Designing a minibinder against ParE

How can a helical binder grip a surface that mixes the polar backbone of a strand, greasy side chains, and both acidic and basic groups? Covering nonpolar surface releases water, but each polar group buried along the way needs a new partner. That is the problem posed by this site on ParE, a plasmid stabilization protein from Roseovarius.

Target: MPGSYRFSRRTAERLSEIATWTNATFGPAQADRCERLFIDRLAALTEGRVQTRPLSRLTGAAHHETLTTLKVGRHLLILLPEPQGWVVIDILHDAQNLTDRDFDQEEP

Starting binder, 77 residues: DKLTKAEKNALENYLVILKFEKEKFEKLSKKGSALKKVEKYIAELEKALKDNSGKSYKQARSIVFRFRVRFLAEASQ

In silico complex, binder last:
Amino acid sequence: MPGSYRFSRRTAERLSEIATWTNATFGPAQADRCERLFIDRLAALTEGRVQTRPLSRLTGAAHHETLTTLKVGRHLLILLPEPQGWVVIDILHDAQNLTDRDFDQEEP
Amino acid sequence: DKLTKAEKNALENYLVILKFEKEKFEKLSKKGSALKKVEKYIAELEKALKDNSGKSYKQARSIVFRFRVRFLAEASQ
Repeated sequence: MPGSYRFSRRTAERLSEIATWTNATFGPAQADRCERLFIDRLAALTEGRVQTRPLSRLTGAAHHETLTTLKVGRHLLILLPEPQGWVVIDILHDAQNLTDRDFDQEEP
Repeated sequence: DKLTKAEKNALENYLVILKFEKEKFEKLSKKGSALKKVEKYIAELEKALKDNSGKSYKQARSIVFRFRVRFLAEASQ
């Protein structure tokens, strides 16, 4: 049977924050599309149509070896794998980290 | 035409969100219309799961999302 997902309290708070911000900034239609993107991507994950990437590949931090990620638009879901599916433990906005990394290239 | 596993999973997690919001309003002693609205949304999601209909999923998600956004904006005033 395909897996499932559940939101942590932190993720529920993040989703409410994203919905409120997106609605205030871009209006209710865009906020609804953004939330549908999360739900559709998670459905694809539980149906085996997409795969997660290890968080450690993005951060290099050892304590992230058990966590995986799933990109949804400009956001990154942080996932904890479980035997029957995933816990979505946080949502990050990933564009800022990539921009900061590009400016912090190694010295010549 | 029944709710898919993924649709049920989504509705169950929307219930988690609303129940956390209800807890927050109860702890802050915010009662009256805000608490009644979140209880109404919870009841609507529970009804959608009970109906087990794909049509119910689209209607519930759209209605709950629109009310949730308005509700959160009003609650933060």

All structures and binding changes here are computed predictions, not laboratory measurements. Each variant makes one substitution in the binder and is compared with the baseline, the leading design at that point.

Problem. Binder Arg61, in helix 3, lies against the target's like-charged Arg36. What does R61Y do?

Solution. Predicted binding is about the same, so Arg61 stays. The tyrosine touches the target's Arg36 and Ile39, but neither the added contact nor removing the charge brings a clear gain.

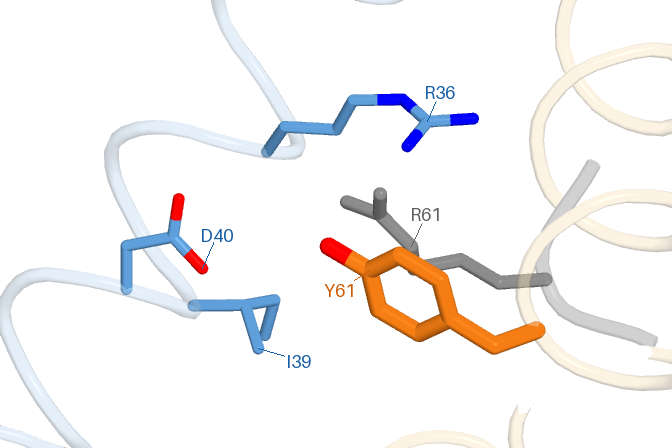
R61Y near target Arg36, Ile39 and Asp40, with the old side chain gray, the new one orange and target residues blue. Throughout, dashed lines are the polar contacts of just the one model drawn; only those that persist from model to model count as bonds in the text.

Problem. Binder Asn13, in helix 1, hydrogen-bonds to the backbone of target Tyr5 and Phe7 and touches Arg6. How does N13F fare?

Solution. It underperforms badly in silico. The binder shifts, the ring meets target Phe7, Glu35, Phe38, Ile39 and Leu42, and binder Asn9 loses its own bond to the strand. Nonpolar contact apparently cannot replace these backbone hydrogen bonds.

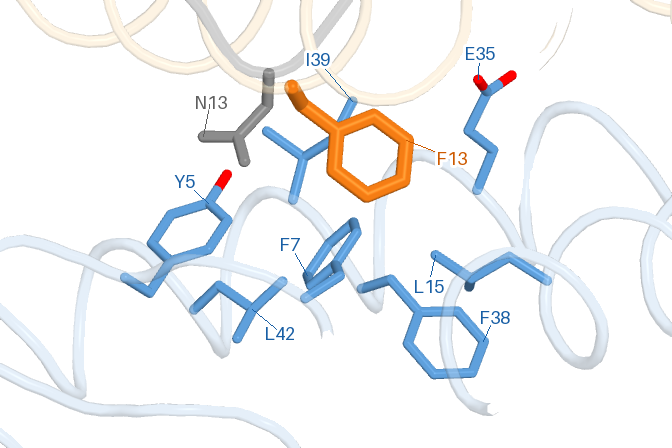
N13F near target Tyr5, Phe7 and Ile39, with the old binder laid onto the new pose.

Problem. Binder Glu23, in helix 1, forms a salt bridge with target Arg9. What follows from E23I?

Solution. The variant is expected to be a weaker binder. Isoleucine makes no lasting contact with the target, suggesting that the charge pair is useful.

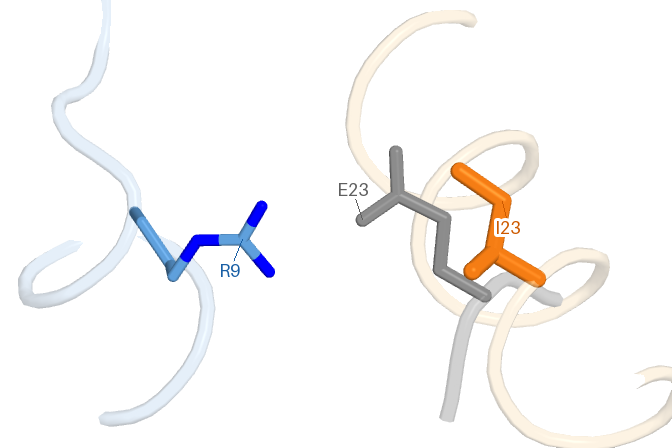
E23I near target Arg9.

Problem. Binder Asn13 bonds to the target backbone at Tyr5 and Phe7. What happens with N13Y, a ring bearing a hydroxyl?

Solution. The calculation disfavors it, though less than phenylalanine. Tyrosine touches target Tyr5, Phe7, Leu15, Glu35, Ile39 and Leu42, but the binder again slides and both asparagine attachments to the strand vanish. Neither ring seems able to stand in for a compact amide.

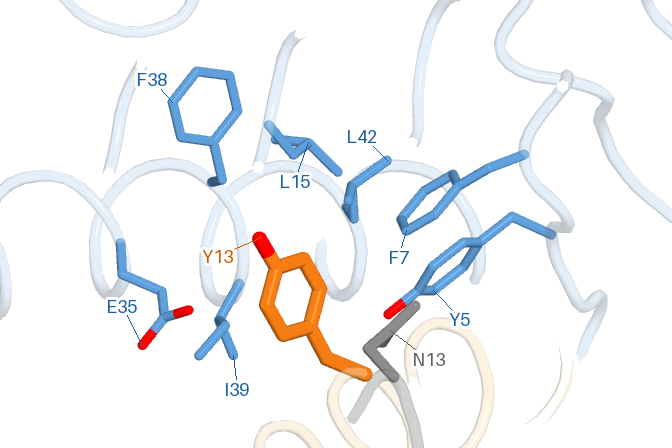
N13Y near target Tyr5, Phe7 and Leu15, with the old binder laid onto the new pose.

Problem. Binder Arg68, in helix 3, hydrogen-bonds to target Ser16 and pairs with Glu35. What is the effect of R68E?

Solution. It is computed to be highly unfavorable, and the binder can no longer be placed reliably. Losing both interactions is the likely cause, perhaps worsened by setting one acid beside another.

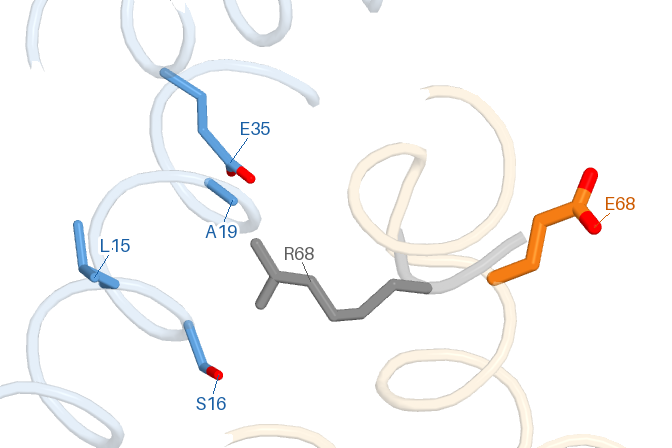
R68E near target Ser16 and Glu35, with the variant laid onto the earlier pose.

Problem. Binder Arg61 neighbors target Arg36. How does the flexible, uncharged side chain of R61M compare?

Solution. The calculation sees little difference, and the baseline stands. Methionine has no consistent target partner, so this position appears to contribute little either way.

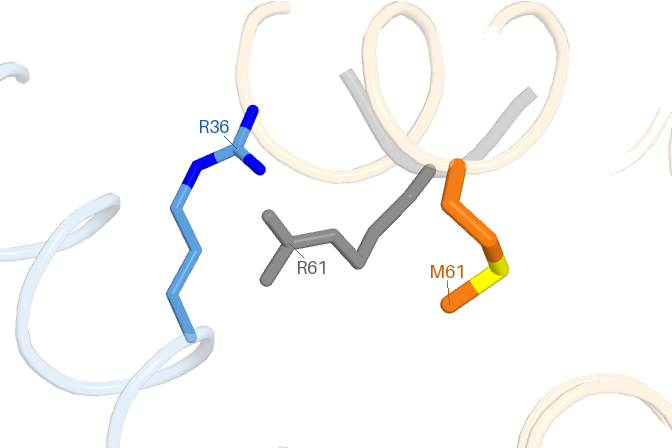
R61M near target Arg36.

Problem. Binder Leu72, in helix 3, rests against target Ser16. What comes of moving its branch point with L72I?

Solution. The two perform alike in silico, and leucine remains. Isoleucine also meets Ser16, as one might expect from an isomer of similar reach.

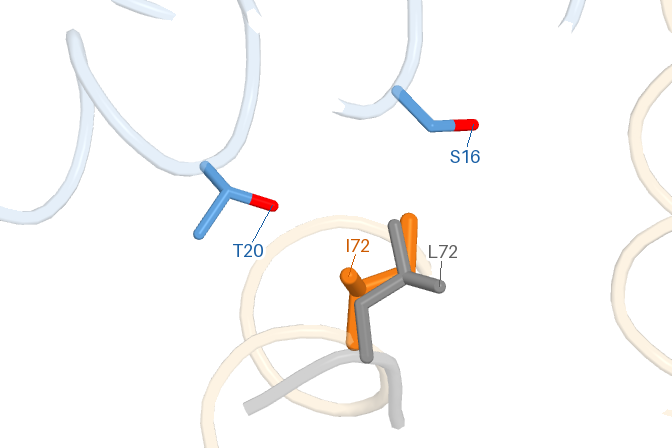
L72I near target Ser16 and Thr20.

Problem. Binder Glu21, in helix 1, only grazes target Ser16. What does E21M do?

Solution. This variant is a better predicted binder and becomes the baseline. Methionine makes no persistent target contact, so the contacts do not explain the gain. Removing an acid near the target's Glu13 and Glu17 might help, but that is conjecture.

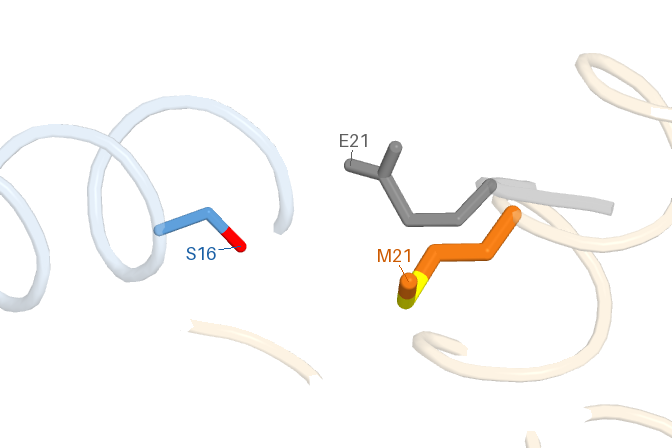
E21M near target Ser16.

Problem. Binder Arg68 links target Ser16 and Glu35. How does R68Y, neutral but able to hydrogen-bond, fare?

Solution. It is expected to be a much weaker binder, with no trustworthy binding arrangement. Since tyrosine adds no negative charge, repulsion cannot be the whole story here. The site probably needs arginine's positive charge and reach.

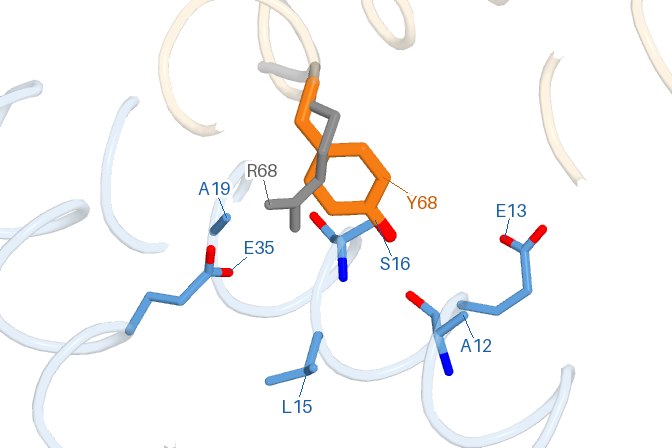
R68Y near target Ser16 and Glu35, with the variant laid onto the earlier pose.

Problem. Binder Phe65, in helix 3, covers target Ala19, Ala31, Asp32 and Glu35. What changes with F65M?

Solution. The variant underperforms in silico. Methionine retains only Glu35, although binder Lys5 now touches target Gly3. A slender chain probably covers this patch less well than a flat ring.

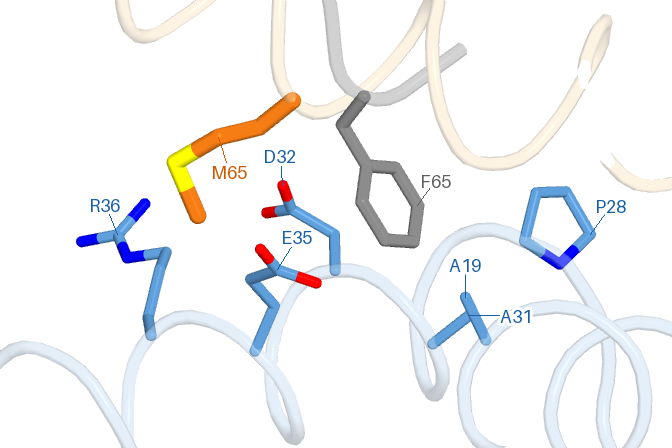
F65M near target Ala19, Ala31, Asp32 and Glu35.

Problem. Binder Tyr14, in helix 1, hydrogen-bonds to target Glu35 and leans on Ile39. What results from Y14R?

Solution. The calculation strongly disfavors it and cannot settle on a dependable complex. Arginine could in principle pair with Glu35, but binder Arg68 already does, and the ring's fit against Ile39 may be hard to replace.

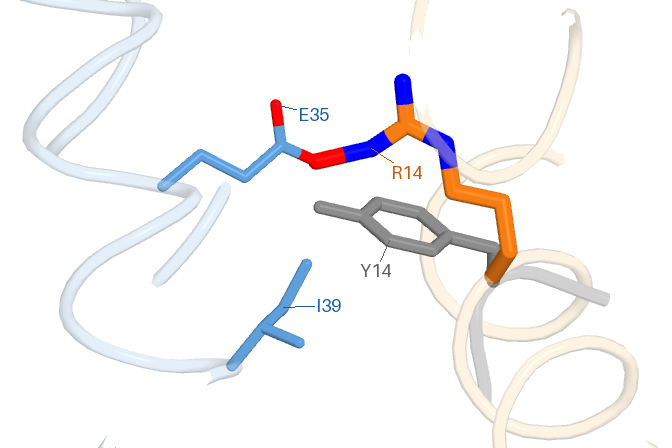
Y14R near target Glu35 and Ile39.

Problem. Binder Phe20, in helix 1, lies against target Arg9 and Ala12. How does F20I compare?

Solution. Expected binding hardly changes, and phenylalanine is kept. Isoleucine holds on to Arg9 but not Ala12, while binder Phe65 parts from target Ala19. An aromatic ring seems optional here.

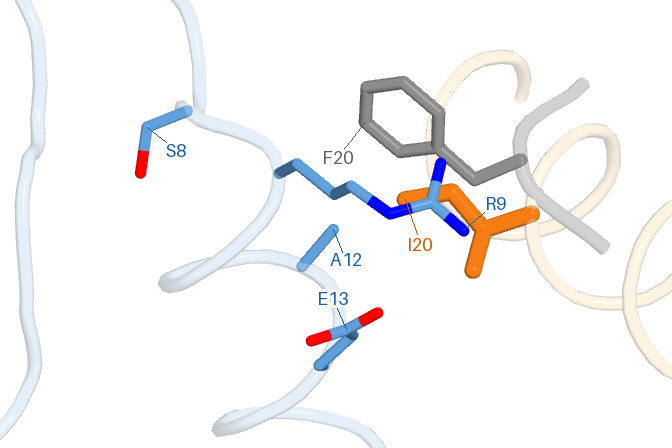
F20I near target Arg9 and Ala12.

Problem. Binder Tyr14 meets target Glu35 and Ile39. What about the small, nonpolar side chain of Y14V?

Solution. The result is a far poorer predicted binder. Valine maintains no contact with the target. Together with the arginine result, this suggests that the site needs a long ring with a polar tip.

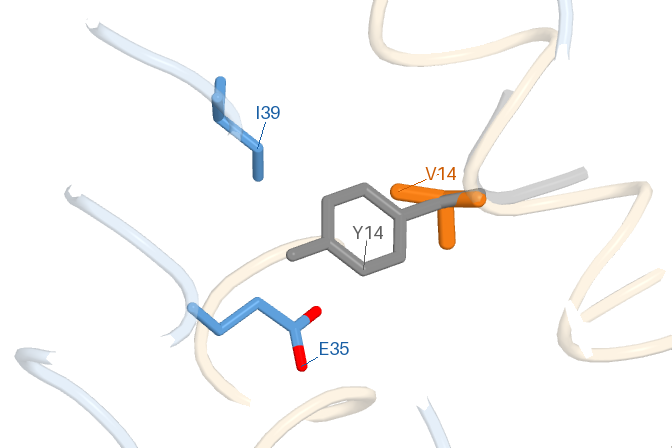
Y14V near target Glu35 and Ile39.

Problem. Binder Ile17, in helix 1, sits against target Phe7 and Ala12. What does I17V, one carbon smaller, do?

Solution. It is computed to be very unfavorable. Valine touches the same residues, and the lost contact between binder Phe65 and target Ala19 was tolerated in F20I. The contacts thus leave the large drop unexplained, though looser packing is plausible.

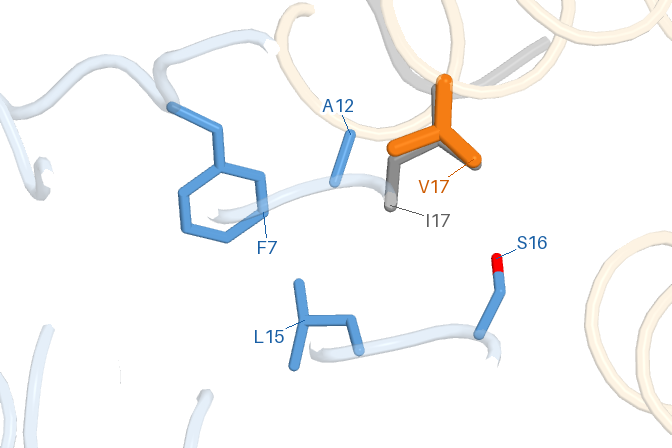
I17V near target Phe7 and Ala12.

Problem. Binder Phe65 spans target Ala19, Ala31, Asp32 and Glu35. What is the outcome of F65V?

Solution. The variant falls far behind the baseline in silico. Valine meets target Asp32, Glu35 and Arg36 but misses both alanines. Binder Arg61 trades its salt bridge with target Asp32 for one with Asp40, and binder Val69 moves from target Ala19 to Pro28. As with methionine, the ring's breadth seems to be missed.

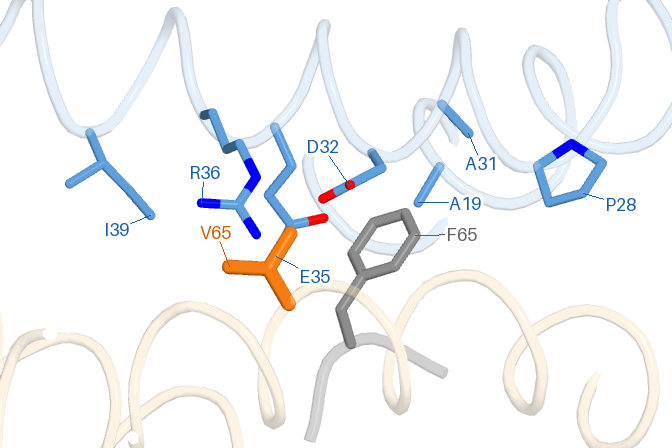
F65V near target Ala19, Ala31, Asp32, Glu35 and Arg36.

Problem. Binder Leu72 touches target Ser16. How does L72F fare?

Solution. The calculation favors it, and it joins E21M in the baseline. Phenylalanine keeps Ser16 and extends to target Glu17, probably covering helix surface that leucine and isoleucine cannot reach.

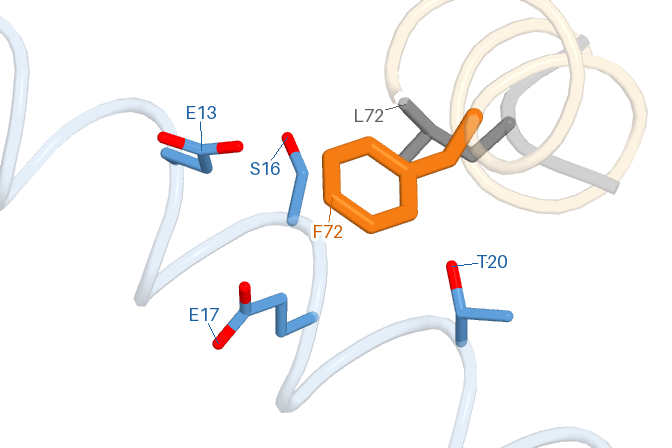
L72F near target Ser16 and Glu17.

Problem. Binder Phe20 contacts target Arg9 and Ala12. What does the small, polar side chain of F20S do?

Solution. It is expected to bind more weakly and is not adopted. Serine has no regular contact with the target. Since isoleucine is tolerated, nonpolar bulk against Arg9 is probably what counts.

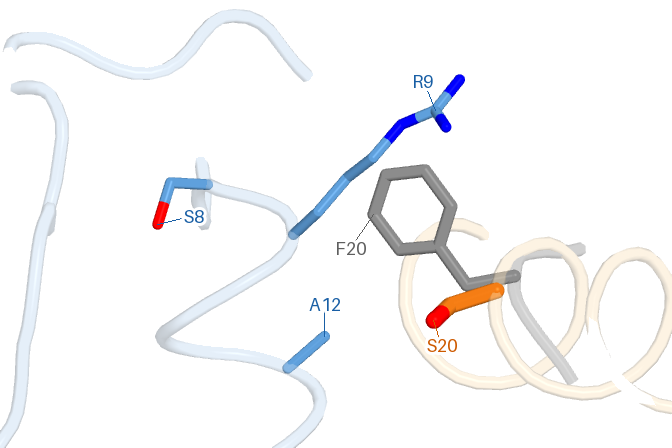
F20S near target Arg9 and Ala12.

The best design overall carries E21M and L72F. It is a far better predicted binder than the starting design, and its interface is modelled with confidence.

Final binder: DKLTKAEKNALENYLVILKFMKEKFEKLSKKGSALKKVEKYIAELEKALKDNSGKSYKQARSIVFRFRVRFFAEASQ

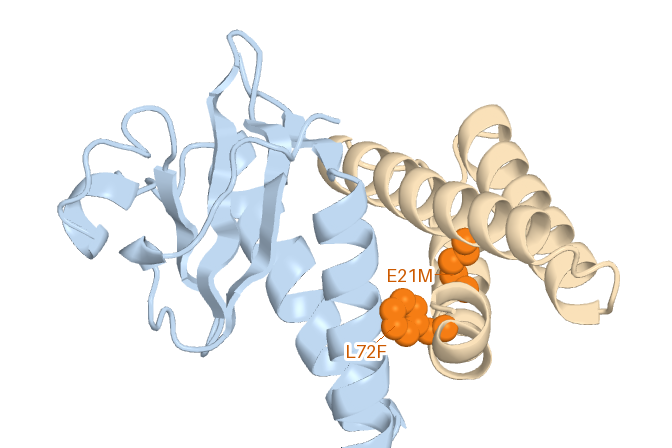
The final complex, with the target pale blue, the binder pale orange and side chains that differ from the start as orange spheres.

What, then, does this target want? The predictions favor precise polar anchors: the amide of binder Asn13 on the target strand, accompanied by Asn9; binder Tyr14 and Arg68 both engaging target Glu35; and the acid of binder Glu23 paired with target Arg9.

Around these anchors they favor well-fitted nonpolar side chains on the binder: Ile17 against target Phe7 and Ala12, Phe65 across target Ala19 and Ala31, and Phe72 over target Ser16 and Glu17. Binder position 20 accepts phenylalanine or isoleucine, position 61 is tolerant, and position 21 prefers methionine to glutamate for unclear reasons.

The calculations advise against putting rings at binder position 13, replacing Tyr14 or Arg68, removing the charge at 23, trimming the side chains at 17 or 65, or using a small polar residue at 20.